# Sequence Variants of a Nanobody Designed Against Cmr5

The target is the CRISPR type III-B/RAMP module-associated protein Cmr5 from Campylobacterales.

Target sequence: MSKARIEKYIPEAIKVLNASFSDGIIPKAYNGYISSFGASIVQSGLKPTLALFENKNAQTKEDKSYLSKLILKILPNTQGESLLYYVLENQAKEELLKEEIIDIAIALKLSIRTFKLKD

Starting nanobody, numbered sequentially rather than by an antibody scheme: EVQLVESGGGVVQPGGSLRLSCAASGFTFSDSVLYWYRQAAGIERELIASIFISGFRKYVDSVKGRFTISRDNSENTMYLQMNSLRAEDTGLYYCAAIQIGEEGFNESDYWGQGTLVTVSS

All structures and binding outcomes described here are computed predictions, and none comes from an experiment.

## 1. F52N and F105L

The first variant replaces two binder phenylalanines. Phe52, in CDR2, rests against target Glu7, Ile10, Ile14, Leu110 and Thr114, while Phe105, in CDR3, contacts target Gly38, Ala105 and Ile106. Versus the parent sequence, meaning the best design so far, the variant is predicted to bind far worse and is set aside. No reliable binding geometry emerges. Lost aromatic packing is a plausible cause, although neither mutation can be singled out.

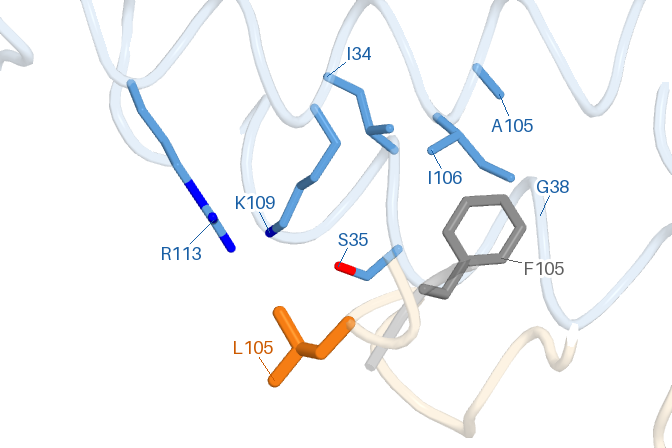
F105L near target Gly38, Ala105 and Ile106, with the old side chain in gray, the new one in orange and target residues in blue. Only one of the repeated predictions is pictured each time, with dashes for its possible hydrogen bonds; only those that persist from model to model count as bonds in the text.

## 2. D31S and I100L

Binder Asp31, in CDR1, forms a salt bridge with target Lys3, and binder Ile100, in CDR3, contacts target Leu110. The mutations probably leave predicted binding about as tight as before, so the parent sequence stands. Ser31 only grazes target Lys3, whereas Leu100 reaches target Lys3, Ile106 and Leu110. Either the salt bridge matters little or the added packing offsets its loss.

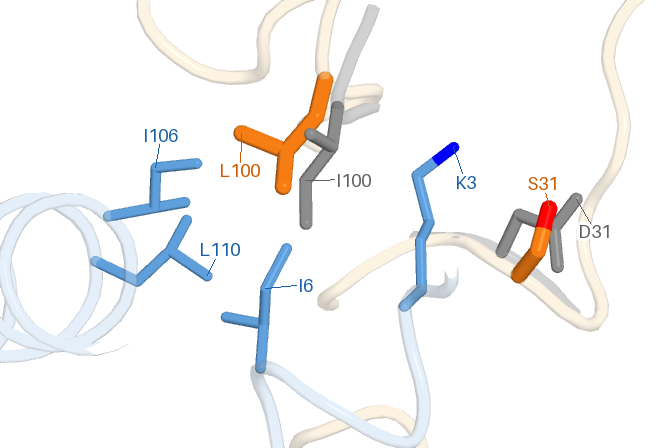
I100L and D31S with target Lys3, Ile6, Ile106 and Leu110.

## 3. F52W

This mutation enlarges the binder ring that lies against target Ile10, Ile14 and Leu110. When it comes to F52W, modelled binding gets far worse, and Phe52 is retained. The nanobody cannot be placed with confidence, perhaps because an indole is too bulky for the space between these helical residues.

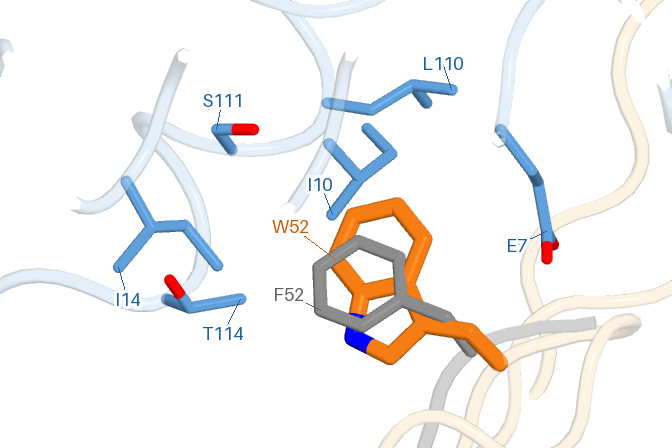
F52W with target Ile10, Ile14, Leu110 and Thr114.

## 4. K58S

Binder Lys58, in CDR2, lies along target Ile14, Thr114 and Phe115 and hydrogen bonds to the Thr114 backbone. Put simply, K58S is expected to make the nanobody hold less tightly, and it is not kept. Ser58 makes no persistent contact, although binder Tyr35 gains one with target Arg113. Serine appears too short to replace either the packing or the hydrogen bond of lysine.

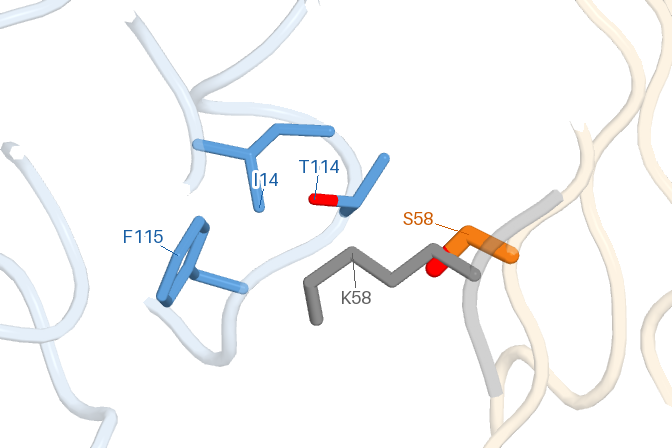
K58S with target Ile14, Thr114 and Phe115.

## 5. K58R and F105I

Binder Lys58 bonds to the backbone of target Thr114, and binder Phe105 covers target Gly38, Ala105 and Ile106. Considered together, these mutations tend to worsen predicted binding, and neither is adopted. Arg58 keeps the same neighbours and hydrogen bonds to target Thr114, but Ile105 retains only target Gly38. Elsewhere, binder Tyr37 gains a hydrogen bond to target Arg113, and binder Phe56 loses target Pro11. Reduced coverage by Ile105 seems the likelier cause, though it is not isolated.

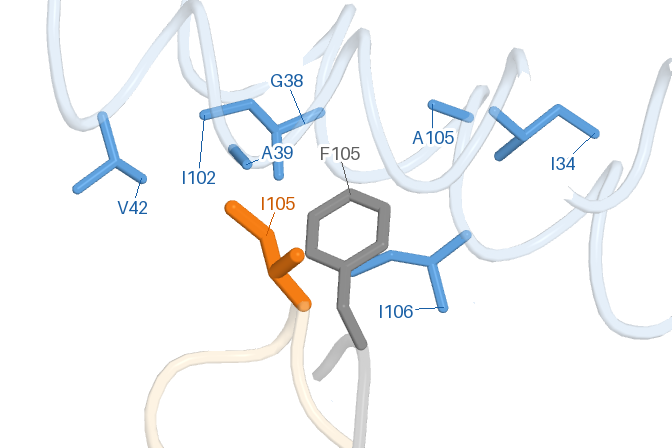
F105I with target Gly38, Ala105 and Ile106.

## 6. G104W and S108D

In the binder's CDR3, Gly104 scarcely meets target Ile106, and Ser108 has no stable target contact. Versus the parent sequence, which is retained, the variant is predicted to bind about equally well. Trp104 settles on target Ile34, Gly38, Ala105 and Ile106, while Asp108 stays unengaged. Binder Phe105 exchanges target Ala105 and Ile106 for Ala39 and Val42, suggesting that one ring displaces the other with little net benefit.

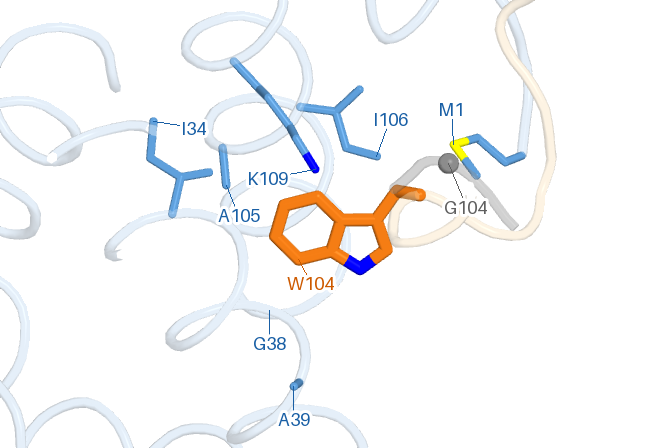
G104W with target Ile34, Gly38, Ala105 and Ile106.

## 7. F56Y and K58R

Binder Phe56, in CDR2, contacts target Ile10, Pro11 and Ile14, and binder Lys58 contacts target Ile14, Thr114 and Phe115. The pair probably leaves computed binding about as tight, and it is not carried forward. Tyr56 preserves the ring's contacts, while Arg58 lies against target Ile14 and Phe115 and hydrogen bonds to Thr114. This apparent tolerance of arginine points further toward F105I as the liability in variant 5.

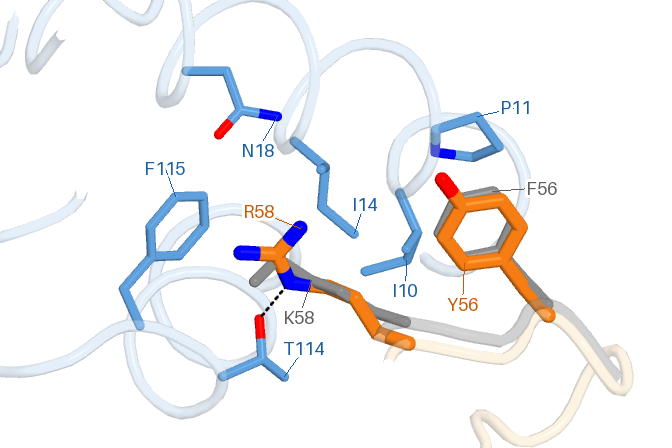
K58R and F56Y with target Ile10, Pro11, Ile14, Thr114 and Phe115.

## 8. F52G and S54T

Binder Phe52 sits on the patch around target Ile10 and Leu110, and nearby binder Ser54 holds target Glu7 through backbone and side-chain hydrogen bonds. With these mutations, predicted binding gets far worse, and the parent sequence stands. No dependable model of the complex results. Removing the ring may be explanation enough, given the earlier replacements of Phe52, but a contribution from Thr54 cannot be excluded.

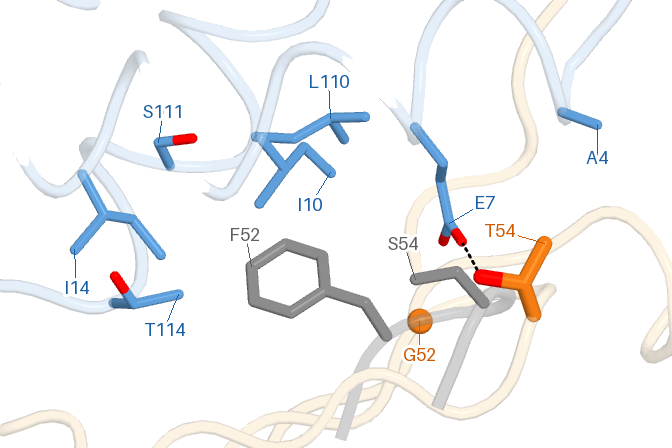
F52G and S54T with target Glu7, Ile10, Ile14 and Leu110.

## 9. F52Y

This mutation adds a hydroxyl to binder Phe52, which touches target Glu7, Ile10, Ile14, Leu110 and Thr114. In short, F52Y is predicted to make the nanobody hold far less tightly, and it is discarded. Tyr52 hydrogen bonds to the backbone of target Leu110 but no longer packs against that residue or Ile14. The site appears to need both the size and the nonpolar character of phenylalanine, which would account for every replacement tried.

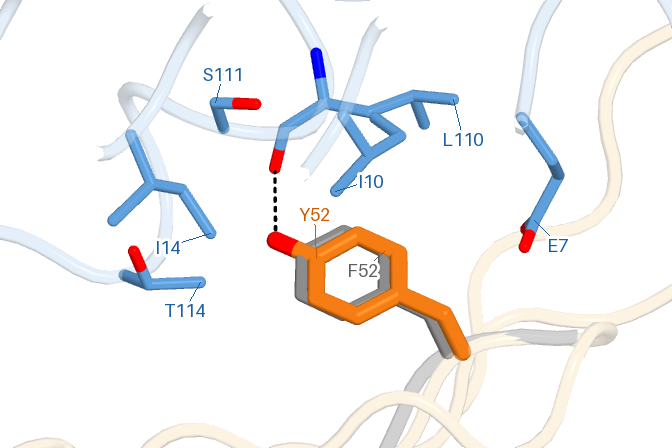
F52Y with target Ile10, Ile14, Leu110 and Thr114.

## 10. I53A and I98L

Binder Ile53, in CDR2, contacts target Glu7 and makes a backbone hydrogen bond to it, while binder Ile98, in CDR3, leans on target Arg113. Versus the parent sequence, the variant is predicted to bind better, and both mutations are carried forward.

Ala53 keeps its hold on target Glu7 and adds Lys3, and Leu98 spans target Leu110 and Arg113. Binder Ser50, Phe52 and Ile100 also gain contacts with target Thr114, Ser111 and Lys109, respectively. The loops may be seating more closely, although the share of each mutation is unresolved.

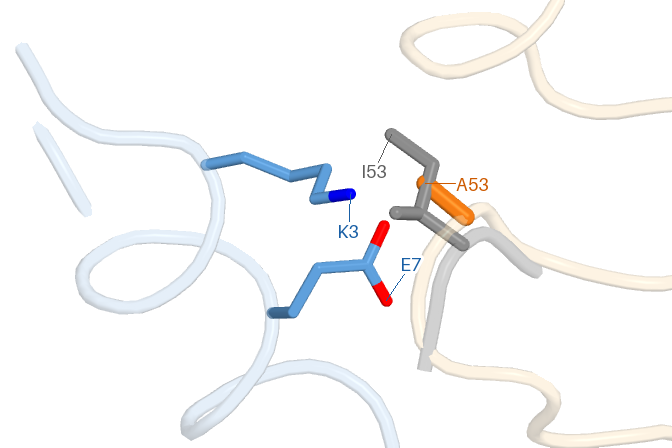
I53A with target Lys3 and Glu7.

## 11. L98D

Binder Leu98 now rests on target Leu110 and Arg113. Consider its replacement by aspartate, which tends to worsen modelled binding and is not kept. Asp98 forms a salt bridge with target Arg113 but gives up Leu110, and binder Ile100 and Glu107 lose their packing against target Lys109. Nonpolar contact seems more valuable here than another charge pair, possibly because burying a carboxylate carries a desolvation cost.

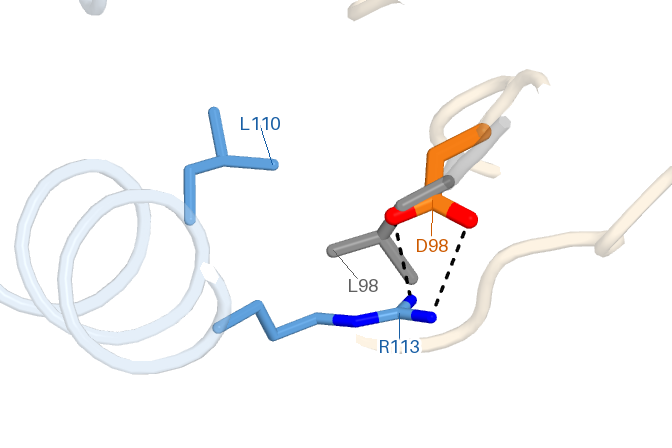
L98D with target Leu110 and Arg113.

## 12. F56Y

Binder Phe56, which contacts target Ile10, Pro11 and Ile14, is here mutated alone. F56Y probably leaves predicted affinity about where it was, so the parent sequence is unchanged. Tyr56 has the same partners, suggesting that the ring does the work and the hydroxyl is simply accommodated. Binder Asp31 gains a contact with target Met1, while binder Ala53 loses its backbone hydrogen bond to target Glu7.

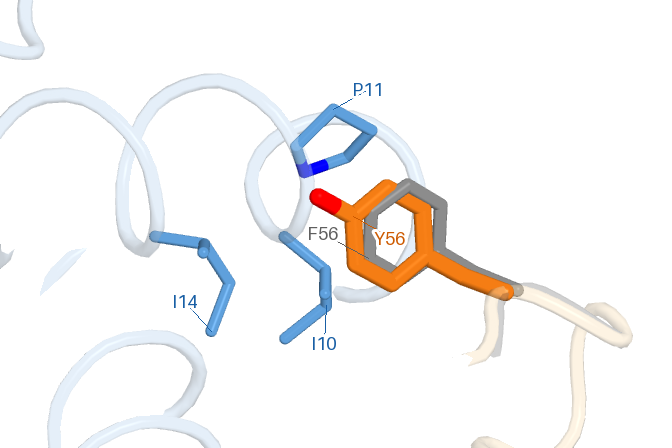
F56Y with target Ile10, Pro11 and Ile14.

## 13. S54R and K58M

The side chains of binder Ser54 and Lys58 hydrogen bond to target Glu7 and the target Thr114 backbone, respectively. When it comes to this pair, computed binding gets far worse, and both mutations are dropped. Arg54 reaches the backbone of target Ala4 and keeps its own backbone bond to Glu7, but the side-chain bond to Glu7 disappears. Met58 still touches target Ile14 and Thr114, without the hydrogen bond or the Phe115 contact. Losing both polar anchors plausibly explains the decline, though their effects cannot be separated.

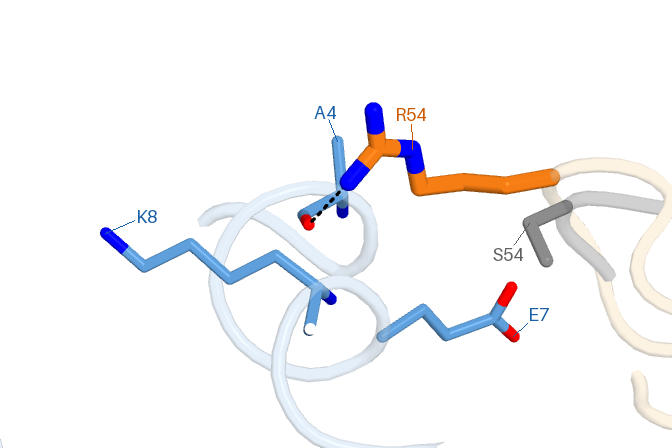
S54R with target Ala4, Glu7 and Lys8.

## 14. A53V

Binder Ala53 sits against target Lys3 and Glu7. Put simply, A53V is expected to loosen binding, and alanine stays. Val53 maintains the interactions with target Glu7 but loses Lys3, and binder Val33, Ser50 and Phe52 lose contact with target Leu110, Thr114 and Ser111, respectively. Several gains of variant 10 are thus reversed, suggesting that a β-branched residue here, whether valine or isoleucine, hinders close seating.

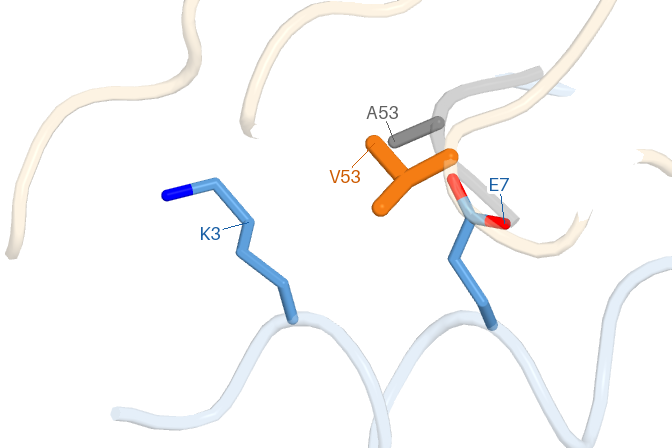
A53V with target Lys3 and Glu7.

## 15. Y35L

Binder Tyr35, in CDR1, lies against target Arg113. Consider leucine in its place, which tends to improve predicted binding and enters the parent sequence. Leu35 only brushes target Arg113 and Thr114, so the contacts do not explain the gain. Relief of crowding is one untested possibility.

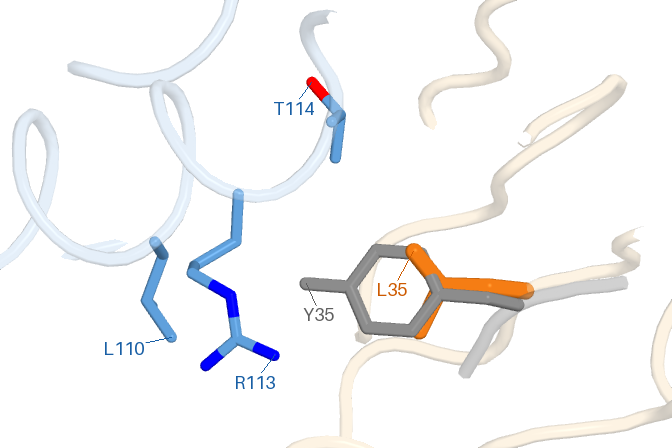
Y35L with target Leu110, Arg113 and Thr114.

## 16. V33T and G104L

Binder Val33, in CDR1, contacts target Leu110, and binder Gly104 lies just within reach of target Ile106. Versus the parent sequence, the variant is predicted to bind better, and both mutations are kept. The new contacts are marginal: Thr33 with target Leu110, and Leu104 with target Ser35, Ala39 and Gln43. However, binder Ile100 and Glu102 now meet target Ile106, and Glu102 forms a salt bridge with target Arg5. The benefit may come indirectly from a repositioned CDR3, and it cannot be assigned to either mutation alone.

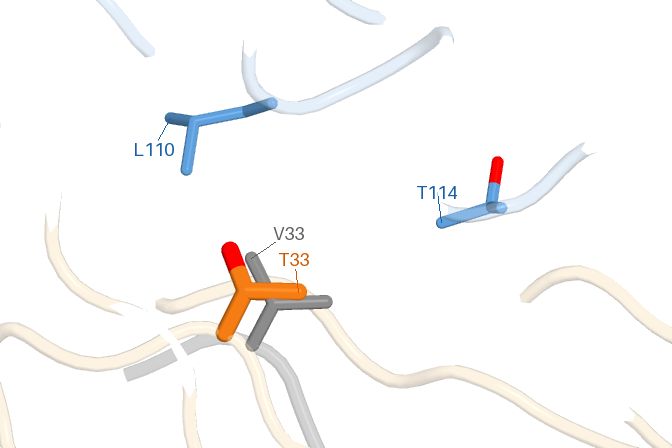
V33T with target Leu110 and Thr114.

## What the predictions favor

The best design overall is variant 16, which carries V33T, Y35L, I53A, I98L and G104L. It has a confidently modelled interface and is predicted to bind far better than the starting nanobody.

Final sequence: EVQLVESGGGVVQPGGSLRLSCAASGFTFSDSTLLWYRQAAGIERELIASIFASGFRKYVDSVKGRFTISRDNSENTMYLQMNSLRAEDTGLYYCAALQIGEELFNESDYWGQGTLVTVSS

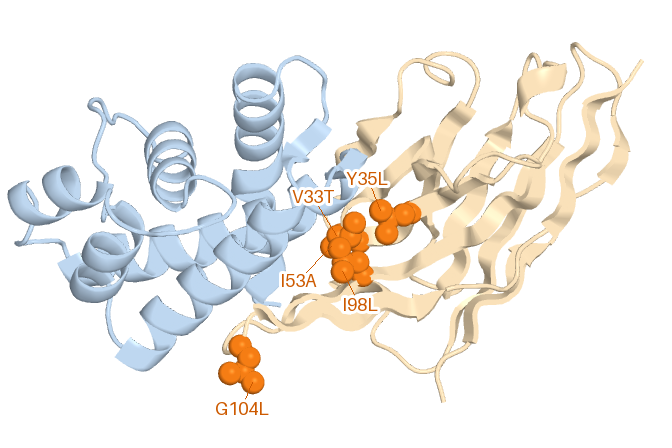
The final complex, with the target in pale blue, the binder in pale orange and side chains that differ from the start as orange spheres.

Above all, the predictions favor phenylalanine at binder position 52, set against target Ile10, Ile14, Leu110, Ser111 and Thr114. Around it in CDR2, they favor a small residue at 53, a serine at 54 that bonds to target Glu7, and phenylalanine or tyrosine at 56. Position 58 suits a long hydrogen-bond donor, lysine or apparently arginine, that reaches target Thr114. In CDR1, leucine is preferred to tyrosine at 35.

In CDR3, the favored design places nonpolar Leu98 and Ile100 against target Leu110, and the ring of Phe105 over target Gly38, Ala105 and Ile106. Acidic binder residues complement this packing, although none of these is varied directly: Glu102 pairs with target Arg5, Glu107 with target Lys109 and Arg113, and Asp109 with target Arg113.

The predictions argue against replacing binder Phe52, even with another aromatic residue, and against valine at 53, serine at 58 and aspartate at 98. Less certainly, because the evidence comes from paired mutations, they also disfavor an aliphatic residue at 105 and the replacement of Ser54.